Student: How does a binder grip a patch of exposed hydrocarbon side chains with charged and polar groups around it? That is the problem at this site on a response regulator receiver domain-containing protein from Thermosporothrix.

The target sequence is: MRLVMVIDHSLITRKIVKISLSRAGYDVVTFADCIQAYKRINETPPDLLLIGTEFEGMNGYEFAHLLRAHPEFANLPLLFLARRGGLVERFKARMAGGVGIVTKPLIVRELVAQVQKVLDERAEHPLADLPTTHLPSIPDNTENTQ

The starting minibinder, 71 residues long, is: MLAILLRIRFRNLREMRAFFRAFDRAVEREVDRLIASGGLTPEIQAALYALQSIKERAYRYFWRKFARSSQ

Predicted structure:
Amino acid sequence: MRLVMVIDHSLITRKIVKISLSRAGYDVVTFADCIQAYKRINETPPDLLLIGTEFEGMNGYEFAHLLRAHPEFANLPLLFLARRGGLVERFKARMAGGVGIVTKPLIVRELVAQVQKVLDERAEHPLADLPTTHLPSIPDNTENTQ
Amino acid sequence: MLAILLRIRFRNLREMRAFFRAFDRAVEREVDRLIASGGLTPEIQAALYALQSIKERAYRYFWRKFARSSQ
Repeated sequence: MRLVMVIDHSLITRKIVKISLSRAGYDVVTFADCIQAYKRINETPPDLLLIGTEFEGMNGYEFAHLLRAHPEFANLPLLFLARRGGLVERFKARMAGGVGIVTKPLIVRELVAQVQKVLDERAEHPLADLPTTHLPSIPDNTENTQ
Repeated sequence: MLAILLRIRFRNLREMRAFFRAFDRAVEREVDRLIASGGLTPEIQAALYALQSIKERAYRYFWRKFARSSQ
């Protein structure tokens, strides 16, 4: 609810997210790379992690898989920052244990609303069962893939 | 814009780094103003990403230039 961590190689992304969420009342820390972020997560876990999908070496989905291997981070909400939010990206995000995707370019109002929604759900329903919409983690859109 | 940046004459690595740190701070201030005013449109955001890419290319050019003359 209070601390949001952002990992993205882009200075512009980190600044937009930091300034936007700080103005909305969140504490924000940012990292350019996963190694420094991982050390910080182990010291003081955030309430929400925003992860870019493209890094030199380890991509954001691989990093999320690494985090999920630790039981203490099993319930840490993850949002992915991606240039595309299509079916493939949504599938990758779901398989890595993410709760959604924020697409670039960032829309500040939408970013803030999505972060608030995720943090509100964690506080009110500590990772409770799926709502009545049982939309599976399996993509079922077969009509148009382009 | 890249051609303009590459014409800058820096005396040494310290001066070059100081210039690009100031550049990054100016970009940060502009992002802050745009968010406060509601003016951070997708088009402006794309321009900011392009500007950052140009800055990074110019920085690498000068870094290499000074690195080969380290002695």

Tutor: It has to bury greasy surface without stranding polar groups away from water or a partner. Here it approaches with helices 2 and 3 and the loop between them. All the structures and outcomes we discuss are computed, not measured.

Student: What happens on changing the binder's glutamine 45 to methionine?

Tutor: The variant scores far below the start. On helix 3, Gln45 lies against target Ile16, Pro105 and Leu106 and hydrogen-bonds to the Leu106 backbone. Methionine cannot replace that bond, which may explain why no reliable complex emerges.

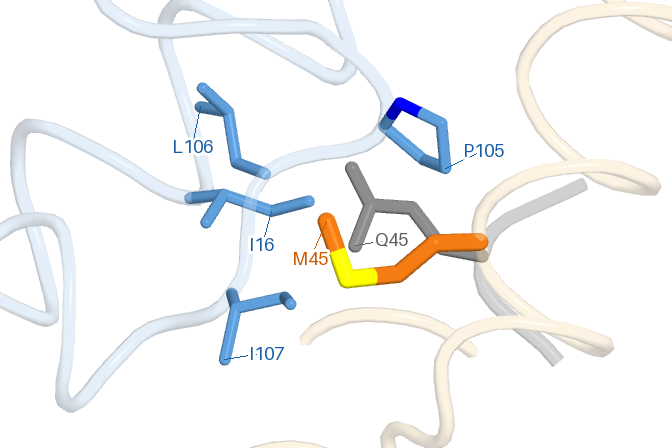
Glutamine 45 to methionine near target Ile16, Pro105 and Leu106, with the old side chain gray, the new one orange and target residues blue. Each close-up shows one of several predicted models, with close polar atoms joined by dashes; the text follows the consensus of the predictions, so the two can differ.

Student: And leucine 40 to phenylalanine?

Tutor: Predicted affinity is far lower. From the loop, Leu40 touches target Ile16. The variant's placement is uncertain, but a rigid ring may be too bulky here.

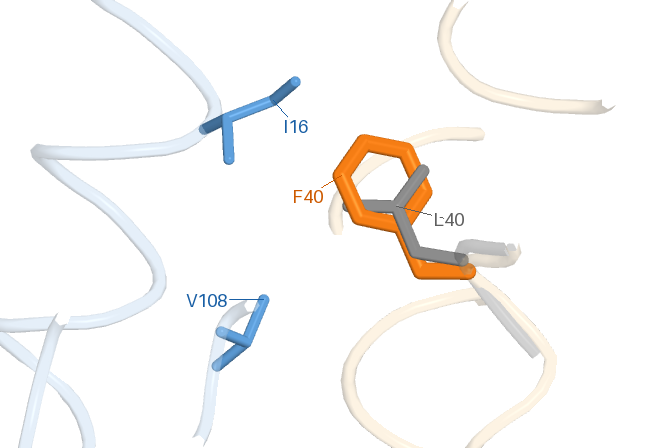
Leucine 40 to phenylalanine, overlaid on the earlier pose beside target Ile16 and Val108.

Student: What about glutamate 28 to arginine?

Tutor: It ranks lower. Glu28, on helix 2, forms a salt bridge with target Lys15. Arginine would bring like charges together, though the model settles on no clear arrangement.

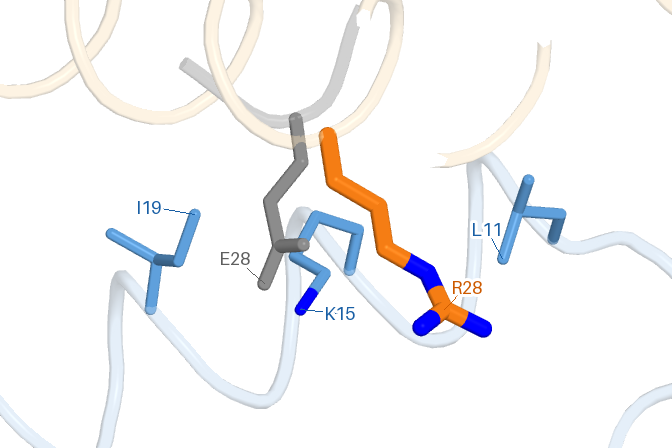
Glutamate 28 to arginine near target Leu11, Lys15 and Ile19.

Student: Proline 42 to arginine?

Tutor: The ranking hardly moves. Either side chain rests against target Pro105 from helix 3, and the design keeps proline.

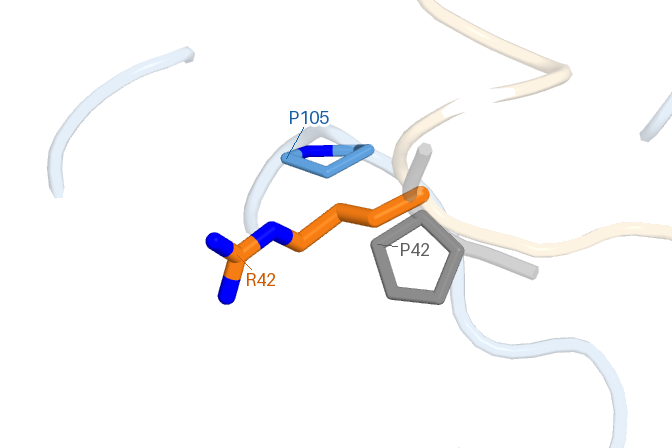
Proline 42 to arginine beside target Pro105.

Student: How does leucine 48 to isoleucine fare?

Tutor: It is predicted to bind worse. Leu48 on helix 3 covers target Ile12, while the variant cannot be placed with confidence. Isoleucine is similarly greasy but branches nearer the backbone, so shape probably matters.

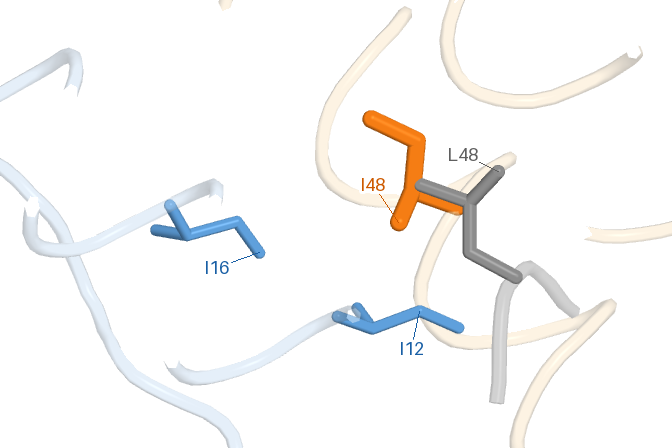
Leucine 48 to isoleucine near target Ile12 and Ile16.

Student: And leucine 48 to lysine?

Tutor: The calculation strongly disfavors it and finds no dependable binding mode. Replacing the hydrocarbon cover on target Ile12 with a charged chain probably carries a steep cost for shedding water.

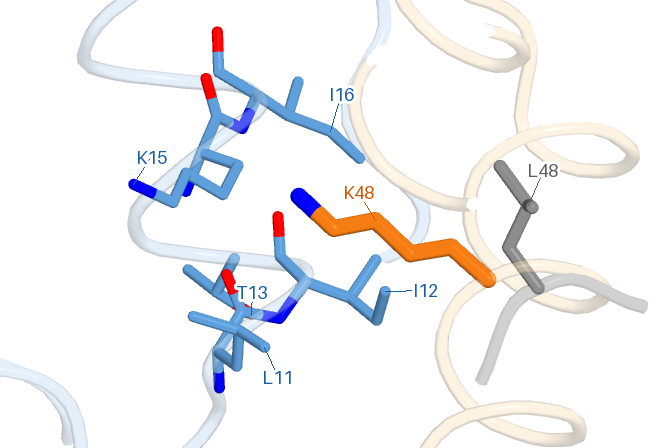
Leucine 48 to lysine, overlaid on the earlier pose near target Ile12, Lys15 and Ile16.

Student: What about aspartate 32 to asparagine, tyrosine 49 to tryptophan and glutamine 52 to arginine together?

Tutor: They score far below the start. Originally, Asp32 pairs with target Arg23, Tyr49 hydrogen-bonds to target Thr13, and Gln52 touches target Leu11 and Ile12. The new contacts are uncertain, and no single mutation can be blamed.

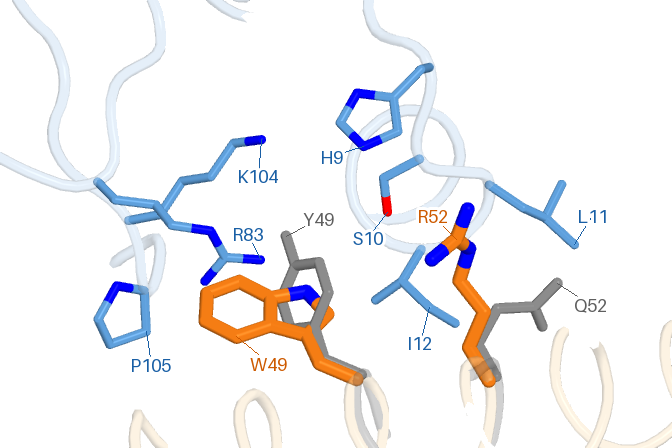
Tyrosine 49 to tryptophan and glutamine 52 to arginine, overlaid on the earlier pose near target Leu11, Ile12 and Lys104.

Student: And aspartate 24 to isoleucine, glutamine 45 to leucine and glutamine 52 to valine?

Tutor: This variant ranks far lower, with no trustworthy placement. Asp24 and Gln52 originally touch target Leu11. Losing Gln45's bond to the target backbone would fit the methionine result, but the other mutations may contribute.

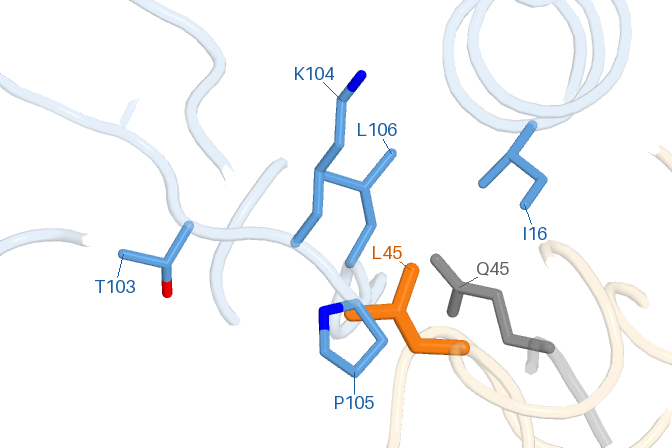
Glutamine 45 to leucine, overlaid on the earlier pose near target Ile16, Pro105 and Leu106.

Student: What does tyrosine 49 to phenylalanine do?

Tutor: Predicted affinity is about the same. The ring still covers target Ile12, so the lost hydrogen bond to target Thr13 seems to add little. The start remains the best design so far.

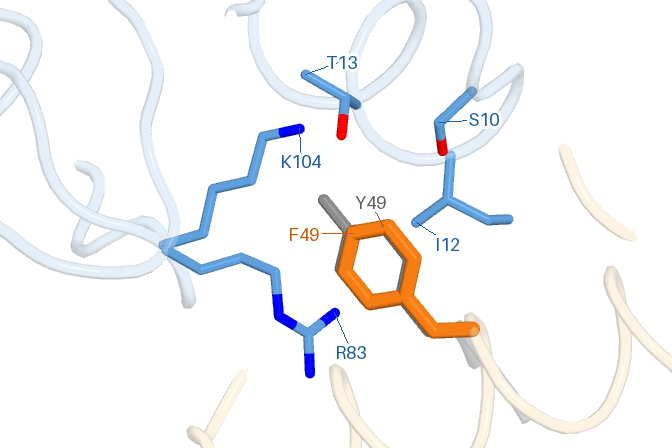
Tyrosine 49 to phenylalanine near target Ile12 and Thr13.

Student: Isoleucine 35 to asparagine?

Tutor: It is predicted to bind far worse. Ile35 on helix 2 sits against target Ile16 and Ile19. The variant has no convincing fit, plausibly because a short polar amide suits those hydrocarbons poorly.

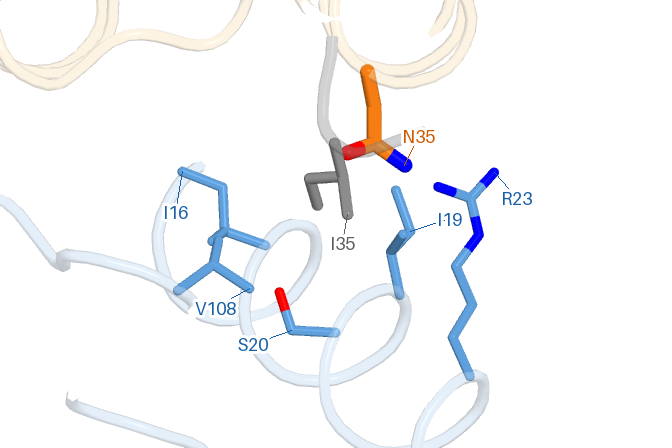
Isoleucine 35 to asparagine near target Ile16 and Ile19.

Student: Isoleucine 35 to methionine?

Tutor: That scores above the start and becomes the best design so far. Met35 keeps both isoleucine contacts. Elsewhere, binder Val27 now meets target Leu11 and Ile12, and binder Glu56 hydrogen-bonds to target His9. A flexible hydrophobic chain may let the helices settle better.

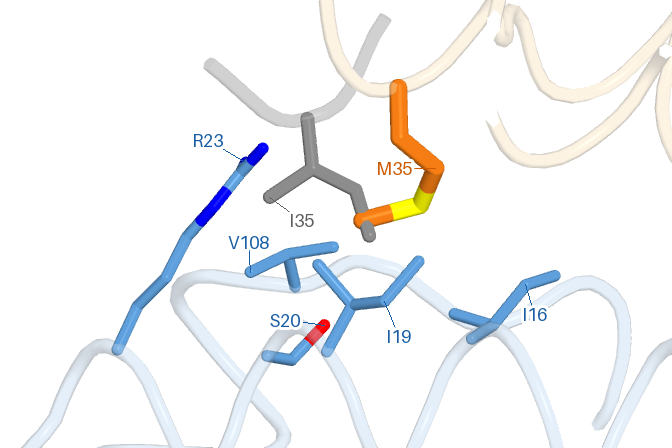
Isoleucine 35 to methionine near target Ile16, Ile19 and Ser20.

Student: How about aspartate 24 to asparagine, proline 42 to asparagine and tyrosine 49 to arginine?

Tutor: The combination is strongly disfavored, and its geometry is unresolved. Beforehand, Asp24 touches target Leu11, Pro42 meets target Pro105, and Tyr49 lies against target Ser10, Ile12 and Lys104. Losing the aromatic ring is a plausible cause, but it isn't isolated.

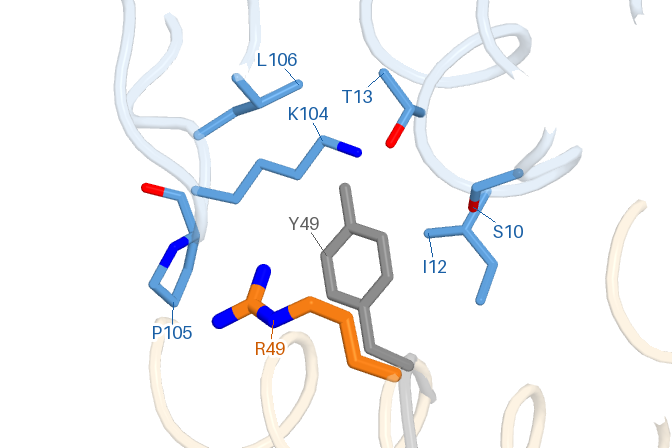
Tyrosine 49 to arginine, overlaid on the earlier pose near target Ser10, Ile12 and Lys104.

Student: Alanine 46 to arginine?

Tutor: Predicted affinity is higher, and the mutation is carried forward. Ala46 on helix 3 makes no lasting contact, whereas arginine reaches target Pro105, perhaps using its long hydrocarbon stem.

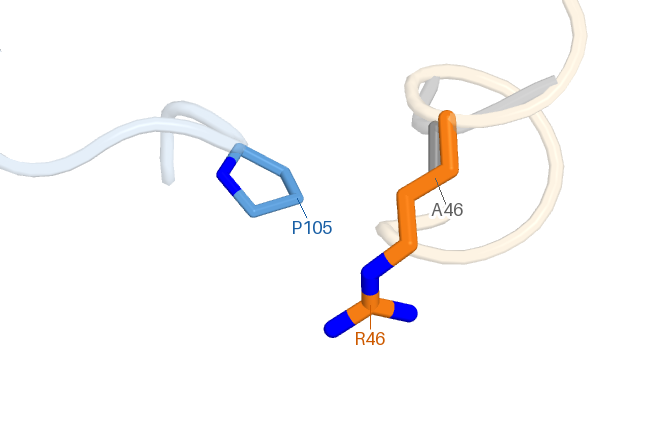
Alanine 46 to arginine beside target Pro105.

Student: What about aspartate 24 to glutamate?

Tutor: It scores below the best design so far. The longer side chain on helix 2 largely loses touch with target Leu11, which may outweigh a contact gained between binder Glu28 and target Lys15.

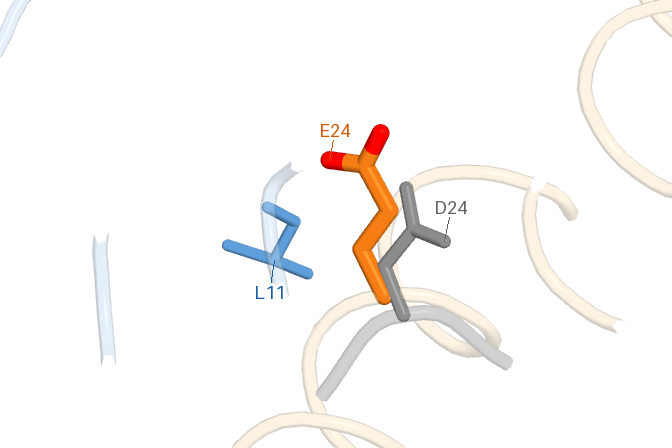
Aspartate 24 to glutamate beside target Leu11.

Student: And valine 31 to isoleucine, aspartate 32 to asparagine and arginine 46 to glutamine?

Tutor: They rank about level with the best design so far and aren't kept. Ile31 adds target Ile12 to its contact with Lys15, while Gln46 stays on target Pro105. Asn32 gives up aspartate's salt bridge, by now with target Lys15, and binder Tyr49 leaves target Lys104. Gains and losses may cancel.

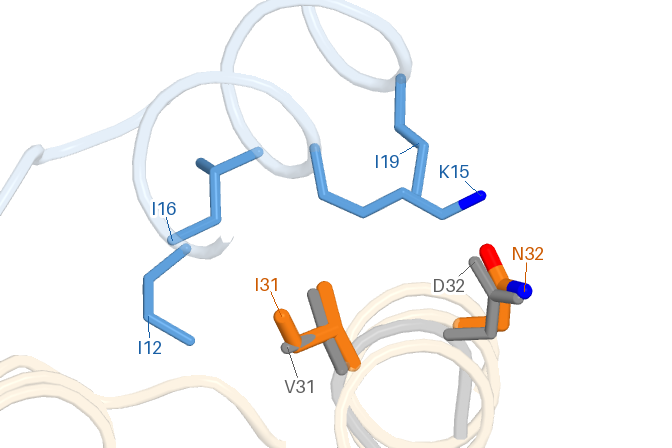
Valine 31 to isoleucine and aspartate 32 to asparagine near target Ile12, Lys15 and Ile19.

Student: Glutamate 28 to aspartate?

Tutor: Predicted affinity is lower. In the current design, Glu28 leans on target Leu11, while the shorter aspartate forms a salt bridge with target Lys15 instead. That pairing apparently doesn't make up for the lost reach.

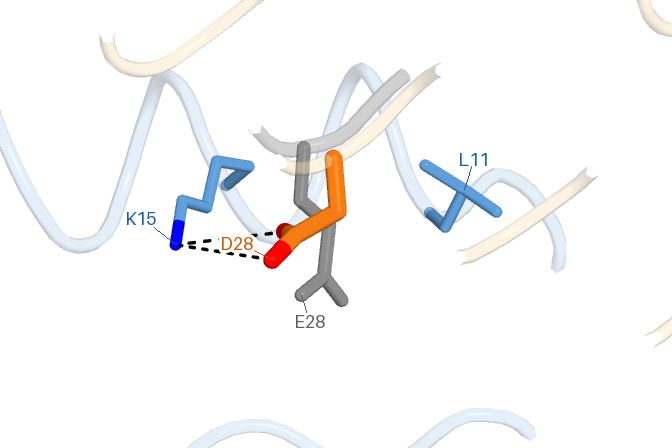
Glutamate 28 to aspartate near target Leu11 and Lys15.

Student: Proline 42 to phenylalanine?

Tutor: The calculation has no real preference, so proline stays. Phenylalanine keeps target Pro105 and adds target Ile107, but the extra contact brings no evident benefit.

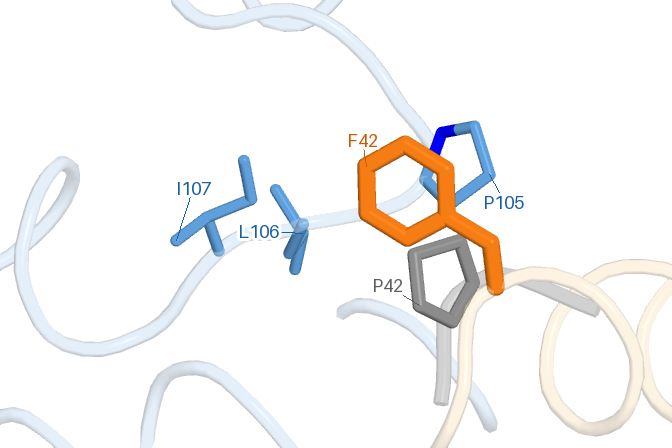
Proline 42 to phenylalanine near target Pro105, Leu106 and Ile107.

Student: What does aspartate 32 to alanine do?

Tutor: It ranks higher and is kept. The salt bridge to target Lys15 disappears, and alanine only grazes that residue and target Ile19. Binder Met35 gains target Ser20, while binder Tyr49 loses target Lys104. These contacts don't readily explain the improvement, though an acid may be costly beside this greasy patch.

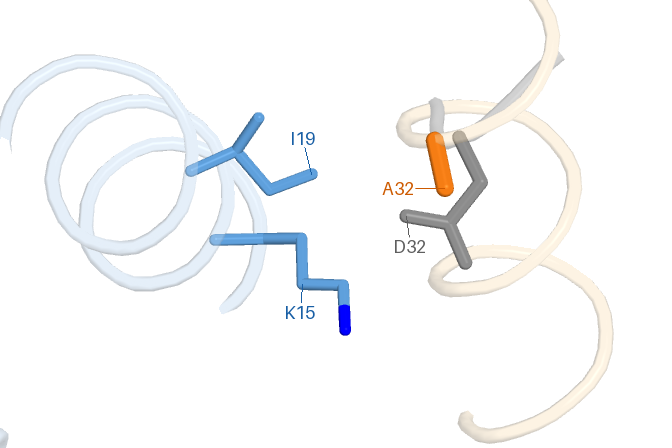
Aspartate 32 to alanine near target Lys15 and Ile19.

Student: And aspartate 24 to asparagine, valine 27 to leucine and glutamine 52 to aspartate?

Tutor: The variant is predicted to bind better, and all three are kept. Leu27 rests on target Leu11, which valine only brushes. Asn24 and Asp52 retain their predecessors' contacts with target Leu11 and Ile12, respectively. Binder Val31 gains target Ile12 and Ile16, and binder Tyr49 settles against target Thr13, although binder Glu56 loses its bond to target His9. Fuller hydrophobic coverage may help, but the credit belongs to the set.

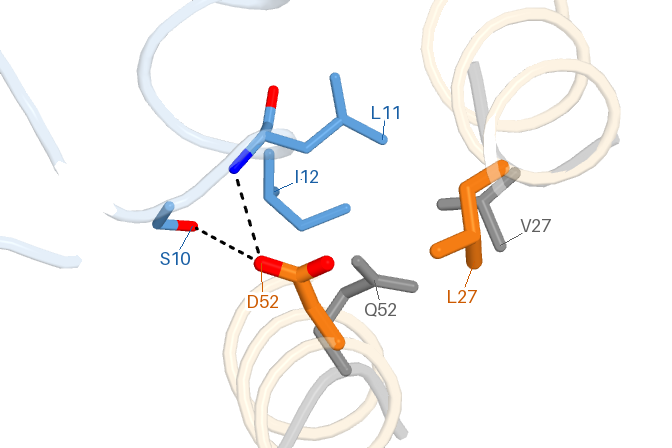
Glutamine 52 to aspartate and valine 27 to leucine near target Ser10, Leu11 and Ile12.

Student: Where does that leave the design?

Tutor: That variant is the best overall. It ranks far above the start, and its interface is predicted with confidence.

Its sequence is: MLAILLRIRFRNLREMRAFFRAFNRALEREVARLMASGGLTPEIQRALYALDSIKERAYRYFWRKFARSSQ

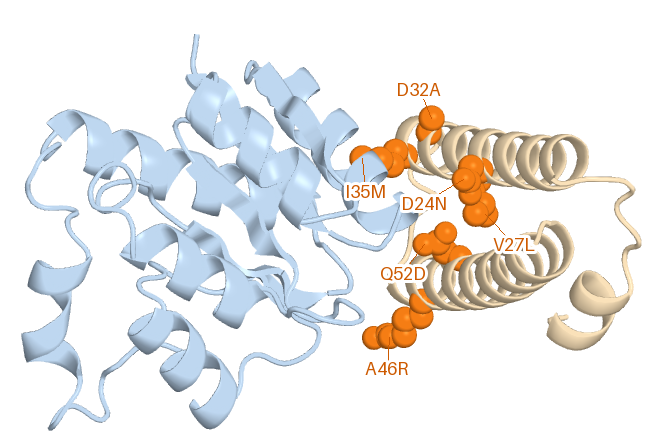
The whole final complex, with the target pale blue, the binder pale orange and side chains that differ from the start as orange spheres.

Student: So what does this target want from a binder?

Tutor: The predictions favor well-fitted hydrophobic cover over target Leu11, Ile12, Ile16 and Ile19. The binder supplies it with Leu27, Val31, a flexible Met35, leucines at 40 and 48, and a ring at 49, where tyrosine and phenylalanine do about equally well. At the target's Pro105 and Leu106 loop, they favor binder Gln45, probably for its backbone hydrogen bond, and a long side chain such as arginine at 46. Binder position 42 is tolerant.

Along binder helix 2, they prefer glutamate at 28 and alanine over aspartate at 32, so a salt bridge alone is no guarantee of improvement. Asn24 and Asp52, like Leu27, are supported only as a group. The calculations argue against lysine or isoleucine at 48, asparagine at 35, phenylalanine at 40, hydrophobic replacements at 45, glutamate at 24, and shortening Glu28 or reversing its charge.